# Mutating a minibinder against a Polyporales DUF4219 domain

The chemical problem at this site was how to cover a greasy, mostly helical surface while accommodating the polar groups around it. The target, a DUF4219 domain-containing protein from Polyporales, presented leucines, aromatic rings and a methionine, mixed with serines, basic side chains and the exposed backbone of a loop. The binder was a helical miniprotein of 69 residues.

Target sequence: MAPGPAAFPKLSNRNYQQWHLDMEARLRTIAALRIVKGQESRPSFTEPLDAGERRDLRDFDNRRDLAAGEIWGCVEREQQTHLEAIRDDPEAMWVKLESVHMQKHPGTRFNTYNALLSFSKLEDESLSSLSTRASQLKSDMKAL

Starting binder sequence: SYEEDKEVFDILMEKFVKEFKDFKPEEKFEIIKQLLNIYVEMIGDPELEKYANEELKELEEKLEKLANQ

Computed backbone of the complex, before any changes:
Amino acid sequence: MAPGPAAFPKLSNRNYQQWHLDMEARLRTIAALRIVKGQESRPSFTEPLDAGERRDLRDFDNRRDLAAGEIWGCVEREQQTHLEAIRDDPEAMWVKLESVHMQKHPGTRFNTYNALLSFSKLEDESLSSLSTRASQLKSDMKAL
Amino acid sequence: SYEEDKEVFDILMEKFVKEFKDFKPEEKFEIIKQLLNIYVEMIGDPELEKYANEELKELEEKLEKLANQ
């Protein structure tokens, strides 16, 4: 865990709910929570950039990097394996950890397996229709 | 366990390869990848994700060979 004003336990398989609350508070103190949640996007300016616009880009990029570092440093090593390929993308990291820990319910494996095993192509169904139904299946499973 | 999750992945892959045989190879690969990634994302195990990526790459190569015959 990175040192800071309020230390809290690193993310493990047992503490996601409390870790999530503590990490949100941490991300808020570095003004990066909205970046992590996908609610604040990198500014888009037309070149040439003035000094204020350059500052805004640097500010955003710095807060984004801090968020990625904070998340990485506040999870146990086993959790870092989920994040290795996306460690520079704090929004993707946040979504990945939510997916992992909100989906580790014992029934999720069984429900996912049964839903996919039962999923079949309809007669004369187009690829587009099939892909749409697959996306709906994923959405339905996440709502449970 | 990873071993059980891997076995399920293999069962699902075999099922979808058989079921979607009437699609063009590129189309078949895309839908199989979409469906199997649902499973991989719901399990959330990075070892399974690595295994799945390797298996999907191998499937893609096999289907590309069939398309070029």
């Amino acid at each position: 865990m990175a040192p800071g004003p309020a230390a809290f336990p690193k993310l493990s398989n047992r503490n996601y709910q409390q870790w999530h609350l503590d990490m949100e508070a941490r991300l808020r103190t570095i003004a990066a929570l909205r970046i992590v949640k996908g609610q604040e996007s990198r500014p888009s300016f037309t070149e040439p950039l003035d000094a204020g616009e350059r500052r805004d880009l640097r500010d955003f990029d710095n807060r984004r990097d801090l968020a990625a570092g904070e998340i990485w440093g506040c999870v146990e090593r086993e959790q870092q394996t989920h994040l290795e390929a996306i460690r520079d993308d704090p929004e993707a990291m946040w979504v990945k950890l939510e997916s992992v820990h909100m989906q580790k319910h014992p029934g999720t494996r069984f429900n996912t397996y049964n839903a996919l095993l039962s999923f079949s192509k309809l007669e004369d169904e187009s690829l587009s229709s099939l892909s749409t139904r697959a996306s709906q299946l994923k959405s339905d499973m996440k709502a449970l | 366990s990873y071993e059980e999750d891997k076995e399920v992945f293999d069962i699902l892959m075999e099922k979808f390869v058989k079921e979607f045989k009437d699609f063009k190879p590129e189309e078949k690969f895309e839908i199989i990848k979409q469906l199997l990634n649902i499973y991989v994302e719901m399990i959330g195990d990075p070892e399974l994700e690595k295994y799945a990526n390797e298996e999907l790459k191998e499937l893609e190569e096999k289907l590309e060979k069939l398309a070029n015959q």

All structures were computed, and each reported effect reflects a prediction of interface quality rather than a measurement. Each mutant was made from, and compared with, the parent sequence, meaning the best design up to that point. Every residue numbered above 100 belongs to the target, and all lower numbers belong to the binder.

## 1. L12->N + I43->T

This mutant was predicted to be strongly deleterious and was discarded. In the parent sequence, L12 on helix 1 lay against Y113, L116 and L117, while I43 on helix 2 touched R109. The mutant could not be placed reliably on the target. A polar amide probably suited the greasy patch around position 12 poorly, although the threonine may have contributed too.

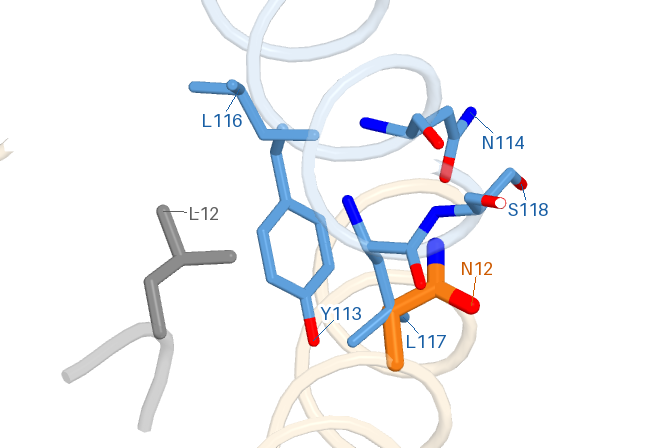
L12->N is shown near target Y113, L116 and L117, with the old side chain gray, the new one orange and target residues blue. Only one of the repeated predictions is pictured each time, with dashes for its possible hydrogen bonds; the description keeps to bonds found in a majority of the models.

## 2. L12->I + L35->F

The modelled interface improved, and this mutant became the parent sequence. I12 kept Y113 and L116 but let go of L117. On helix 2, F35 kept F119 and A134 but no longer reached L116. Elsewhere, F16 gained contact with F119, and E19 with K121. Both positions stayed hydrophobic, so the gain plausibly came from a better fit around the F119 ring, though neither mutation was tested alone.

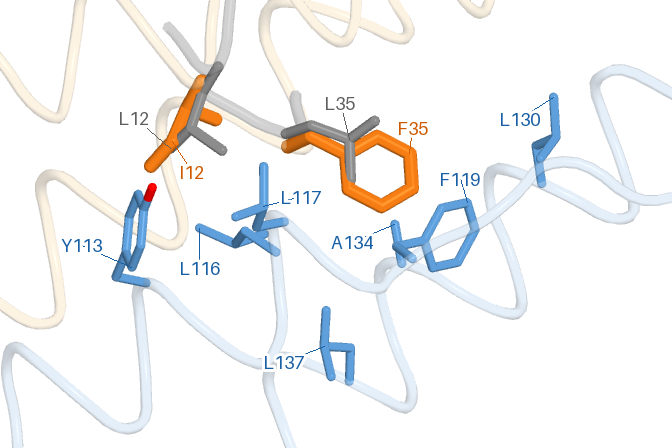
L12->I and L35->F are shown with target Y113, L116, F119 and A134.

## 3. I11->V + E19->S + I38->L

These three were expected to hurt badly, and none was kept. I11 had only grazed Y113, and I38 had rested on A134 and K138. E19 had lain along S120 and K121 and hydrogen bonded to the K121 backbone. Serine may have been too short to reach that loop, but without a trustworthy model of the complex the blame could not be assigned.

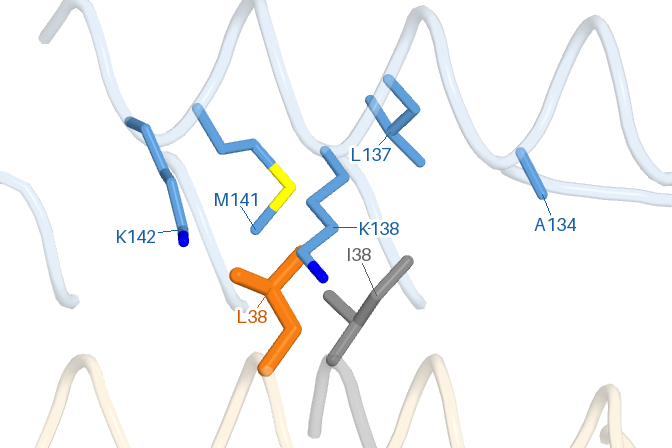
I38->L is shown among target A134, L137, K138 and M141.

## 4. E27->S

The change was predicted to be neutral, so the parent sequence stayed. Serine touched L127 just as glutamate had, and K15 picked up a contact with L116. This position on helix 2 apparently needed neither a long side chain nor a negative charge.

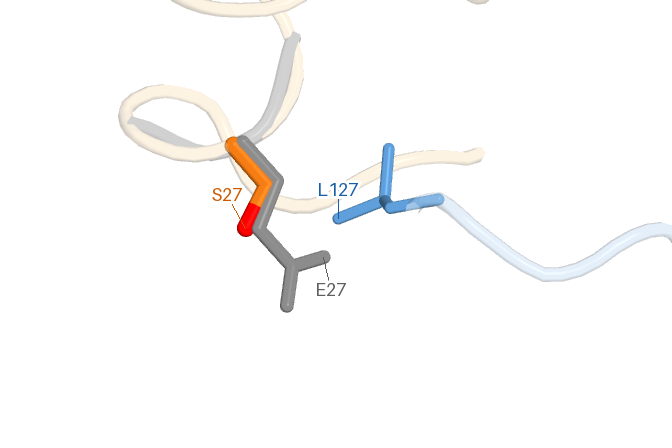
E27->S is shown beside target L127.

## 5. K15->Y + I31->L

The modelled interface deteriorated sharply, and the pair was dropped. Y15 preserved the lysine's contact with L117 and its hydrogen bonds to the backbone of L117 and F119. L31 held on to L127 and L130 but lost S131, while I38 shifted from A134 to L116. Losing the lysine's charge or disturbing the seating of helix 2 could have mattered, but these modest contact changes did not explain so large a decline.

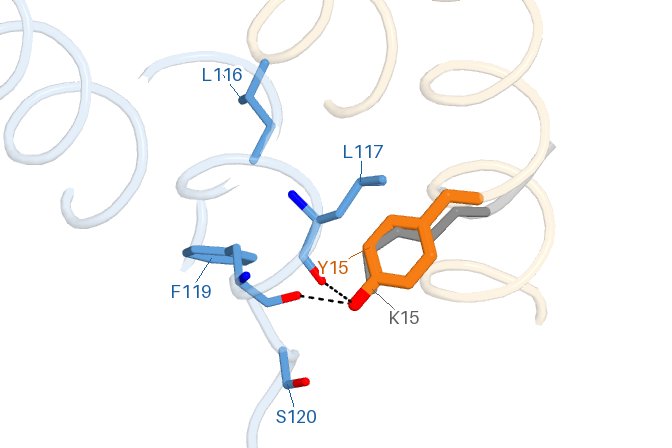
K15->Y is shown with target L116, L117, F119 and S120.

## 6. V8->N

This single mutation was predicted to be beneficial and was carried forward. Asparagine touched Y113, as valine had. The differences appeared nearby on helix 1, where I11 settled against Y113 and L117, and D5 added close contact to its salt bridge with R109. Removing a beta-branched side chain may have let this stretch of helix sit more comfortably on the target.

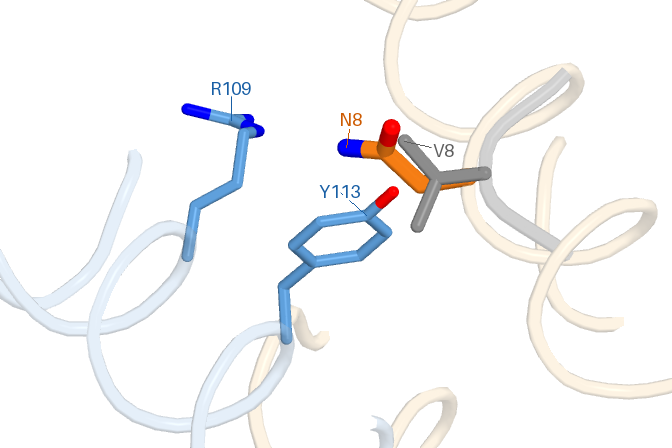
V8->N is shown near target R109 and Y113.

## 7. F16->G + E19->Q + F20->Y

A strongly deleterious effect was predicted, and the parent sequence was retained. F16 had covered L116 and F119, E19 had bonded to the K121 backbone, and F20 had lain against K121 and L130. No dependable binding arrangement emerged for the mutant. Glycine was the obvious suspect, since it removes a whole ring and tends to destabilize helices, but the other two mutations were not cleared.

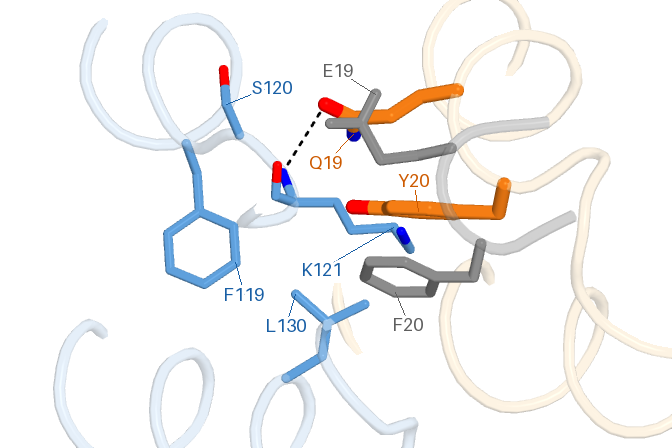
E19->Q and F20->Y are shown with target F119, S120, K121 and L130.

## 8. D5->L + F35->L

This combination was expected to hurt substantially and was set aside. L5 gave up the salt bridge and only brushed R109. L35 touched L116 again, along with F119 and A134, yet I11 lost Y113 and L117, and K15 lost L116. Either the missing charge or the missing ring could have loosened helix 1. Reaching an extra target residue from position 35 evidently did not compensate.

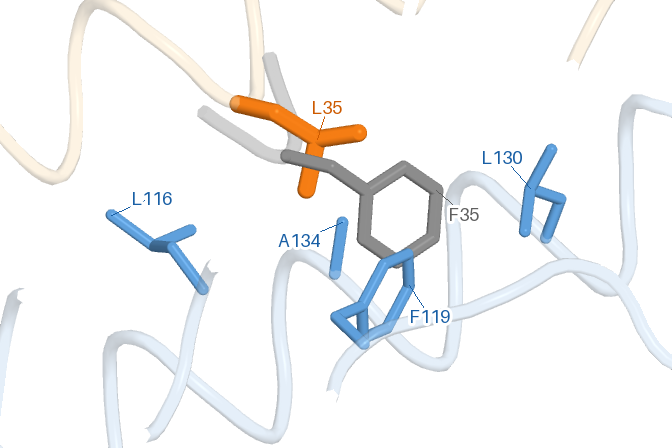
F35->L is shown among target L116, F119, L130 and A134.

## 9. N8->A + Y39->F

The modelled interface was about as good as before, and the parent sequence stood. A8 still met Y113, and F39 kept the tyrosine's contacts with T112, Y113 and L116. E4 and D5 formed new hydrogen bonds to Y113, while I11 and I12 lost that ring and I11 also left L117. Unless opposing effects cancelled, neither the amide at position 8 nor the hydroxyl at position 39 was essential.

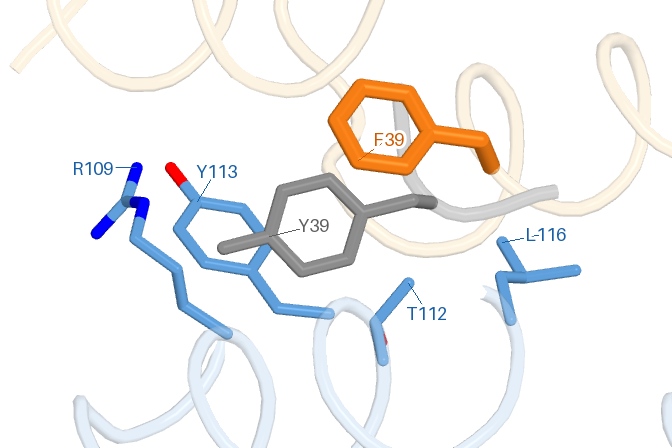
Y39->F is shown with target T112, Y113 and L116.

## 10. N8->V + Y39->F + M42->E

Together these were predicted to be deleterious, and they were not kept. V8 touched Y113 and L117, but I11 lost both, and I12 traded Y113 for L117. F39 again preserved the tyrosine's contacts. E42 stayed against T112 and M141 but lost K142. A carboxylate beside the target's methionine was a plausible cost, as was the return of valine, which had already fared worse than asparagine at position 8.

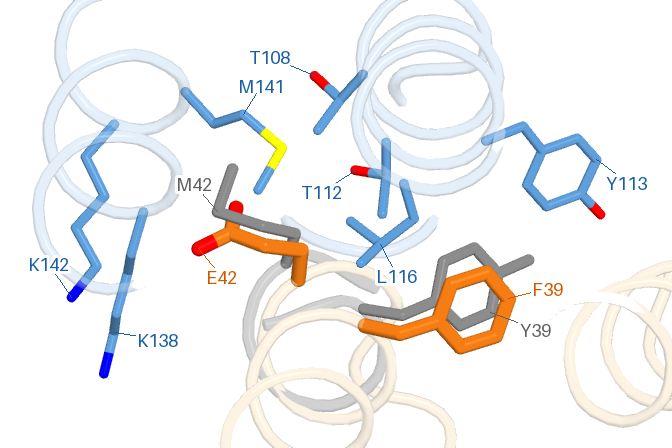
M42->E and Y39->F are shown with target T112, Y113, L116, M141 and K142.

## 11. K15->V + I43->Q

The prediction was strongly deleterious, so the parent sequence remained. K15 had stretched over L116 and L117 and hydrogen bonded to the backbone of L117 and F119. Valine has neither that reach nor a side-chain donor. Glutamine meanwhile replaced the hydrophobic I43 beside R109. The model could not settle on a credible complex, and the two effects were inseparable.

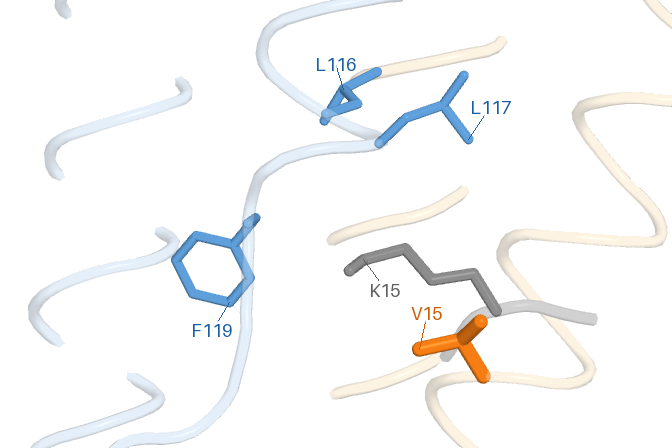
K15->V is shown beside target L116, L117 and F119.

## 12. K15->W + E27->Q + I43->V

This trio was expected to hurt severely and was discarded. The mutant's position on the target was too uncertain for new contacts to be read. Position 27, next to L127, had already tolerated serine, and valine only trimmed the side chain facing R109. That left the rigid, uncharged tryptophan as the likeliest problem, since it replaced a flexible lysine that had bonded to the target backbone.

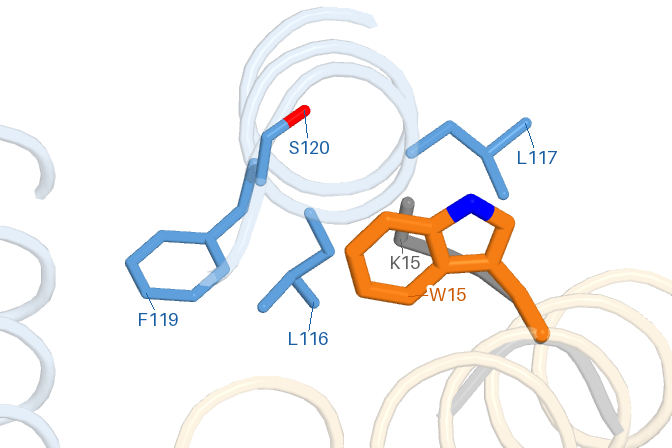
K15->W is shown near target L116, L117, F119 and S120.

## 13. F35->L + M42->Q + L66->E

The modelled interface deteriorated markedly, and nothing was carried forward. L35 again added L116, while I11 lost L117, and K15 lost both its L116 contact and its bond to the L117 backbone. Q42 gained a hydrogen bond to the M141 backbone but lost K142. Position 66 on helix 3 made no lasting target contact in either form, though a charge there could have disturbed the binder's fold. The resemblance to mutant 8 suggested that the ring at position 35 mattered.

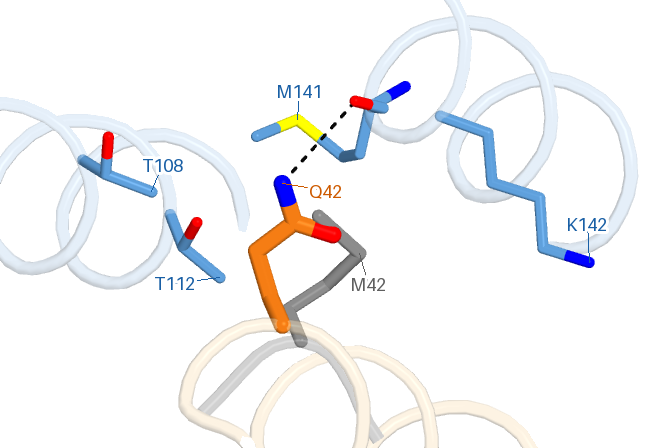
M42->Q is shown among target T108, T112, M141 and K142.

## 14. Y39->W

On its own, this mutation was predicted to be deleterious and was rejected. Tryptophan kept Y113 and L116 but lost T112. I11 came away from Y113 and L117, and K15 from L116, despite new contacts made by D5, I12 and F23. Since phenylalanine had preserved the tyrosine's contacts, the space probably suited a six-membered ring better than the bulkier indole.

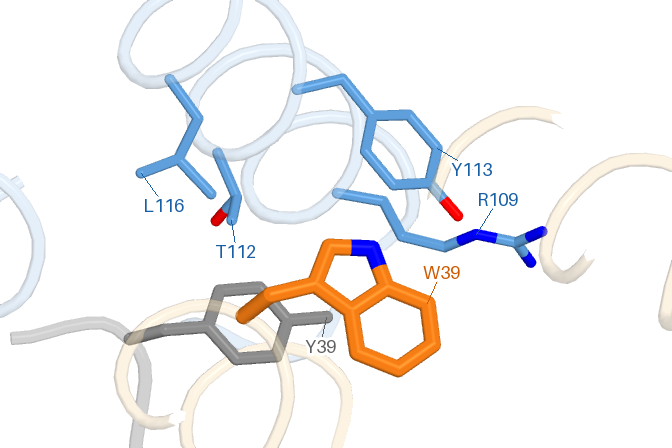
Y39->W is shown with target R109, T112, Y113 and L116.

## 15. D5->P

The predicted effect was neutral, leaving the parent sequence in place. Proline made no steady contact with the target, so the R109 salt bridge disappeared. I11 also lost Y113, and Y39 lost T112. The salt bridge thus appeared dispensable, which pointed further toward F35->L as the trouble in mutant 8. Proline may have been tolerated because it sat near the start of helix 1.

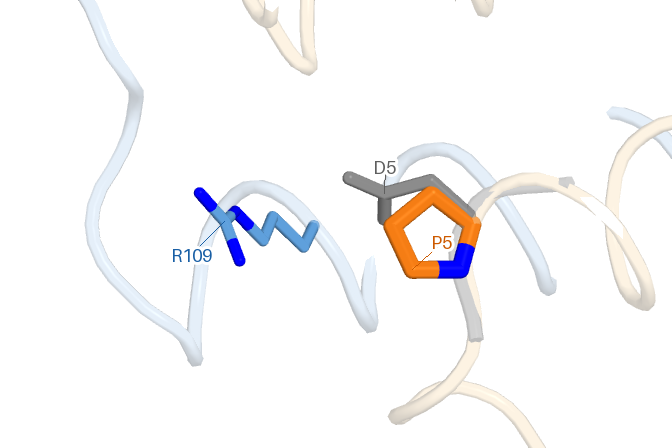
D5->P is shown near target R109.

## 16. Y2->K + K18->E + E27->S

These mutations were expected to help, and the mutant became the parent sequence. Positions 2 and 18 on helix 1 had no persistent target contact before or after, and S27 only skimmed L127. I11 lost Y113, and D5 lost its close packing with R109. The contacts did not explain the gain. E27->S alone had been neutral, so the other two, or the combination, may have acted through helix stability or charge distribution.

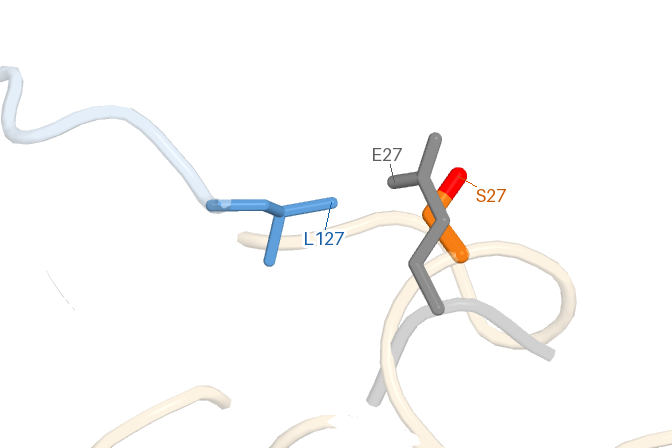
E27->S is shown next to target L127.

## 17. I11->F + K15->I + E19->S

This set was predicted to be highly deleterious and was dropped. I11 and K15 had both touched L117, and K15 and E19 had supplied hydrogen bonds to the backbone of L117, F119 and K121. The mutant yielded no convincing complex. Losing both long polar side chains probably left the target loop without its partners, and the larger F11 may have added crowding.

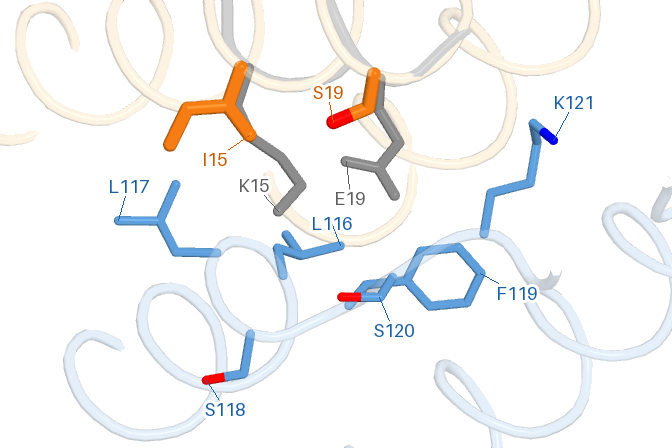
K15->I and E19->S are shown along target L117, F119, S120 and K121.

## 18. K15->Q + F35->V

The modelled interface deteriorated greatly, so the parent sequence was kept. Q15 retained its contact and backbone hydrogen bond with L117 but lost the bond to F119. V35 touched F119 but no longer A134. Nearby, Q34 lost A134 and I38 lost L137, although F23 gained S126. A weaker hold on the loop and an underfilled space beneath helix 2 could both have contributed.

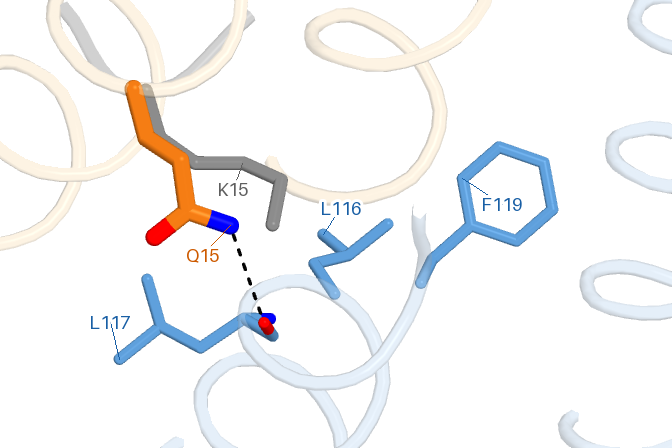
K15->Q is shown with target L116, L117 and F119.

## What this target wanted from a binder

The best design was mutant 16, which differed from the start by Y2->K + V8->N + L12->I + K18->E + E27->S + L35->F. Its interface was modelled with confidence and was predicted to be far better than the original.

Final binder sequence: SKEEDKENFDIIMEKFVEEFKDFKPESKFEIIKQFLNIYVEMIGDPELEKYANEELKELEEKLEKLANQ

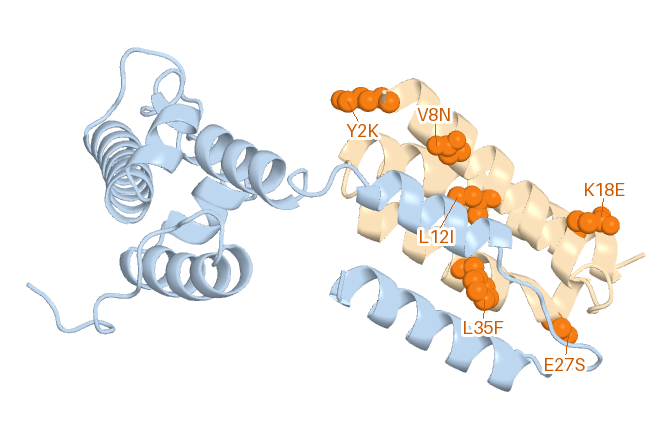
The whole final complex is shown with the target pale blue, the binder pale orange and side chains that differ from the start as orange spheres.

The predictions favored a continuous hydrophobic face. I12, F16, F35 and Y39 covered target Y113, L116, F119 and A134, while F20, F23 and I31 gathered around L127 and L130. I38, M42 and I43 extended that face toward L137, M141 and R109. Position 35 did best with phenylalanine, and position 39 accepted tyrosine or, apparently, phenylalanine.

Along the target loop, the predictions favored long polar side chains, with K15 and E19 bonding to the backbone. Every mutant that replaced either fared much worse, though each carried other mutations too. Q34 bonded to S131 and S135, and E41 paired with K138, but neither was varied. Position 8 suited asparagine better than valine, while positions 5 and 27 were more forgiving.

The clearest thing to avoid was tryptophan at position 39. On the less direct evidence of combined mutations, the predictions also disfavored shrinking F16 or F35, putting polar groups at positions 12, 42 or 43, and replacing K15 or E19.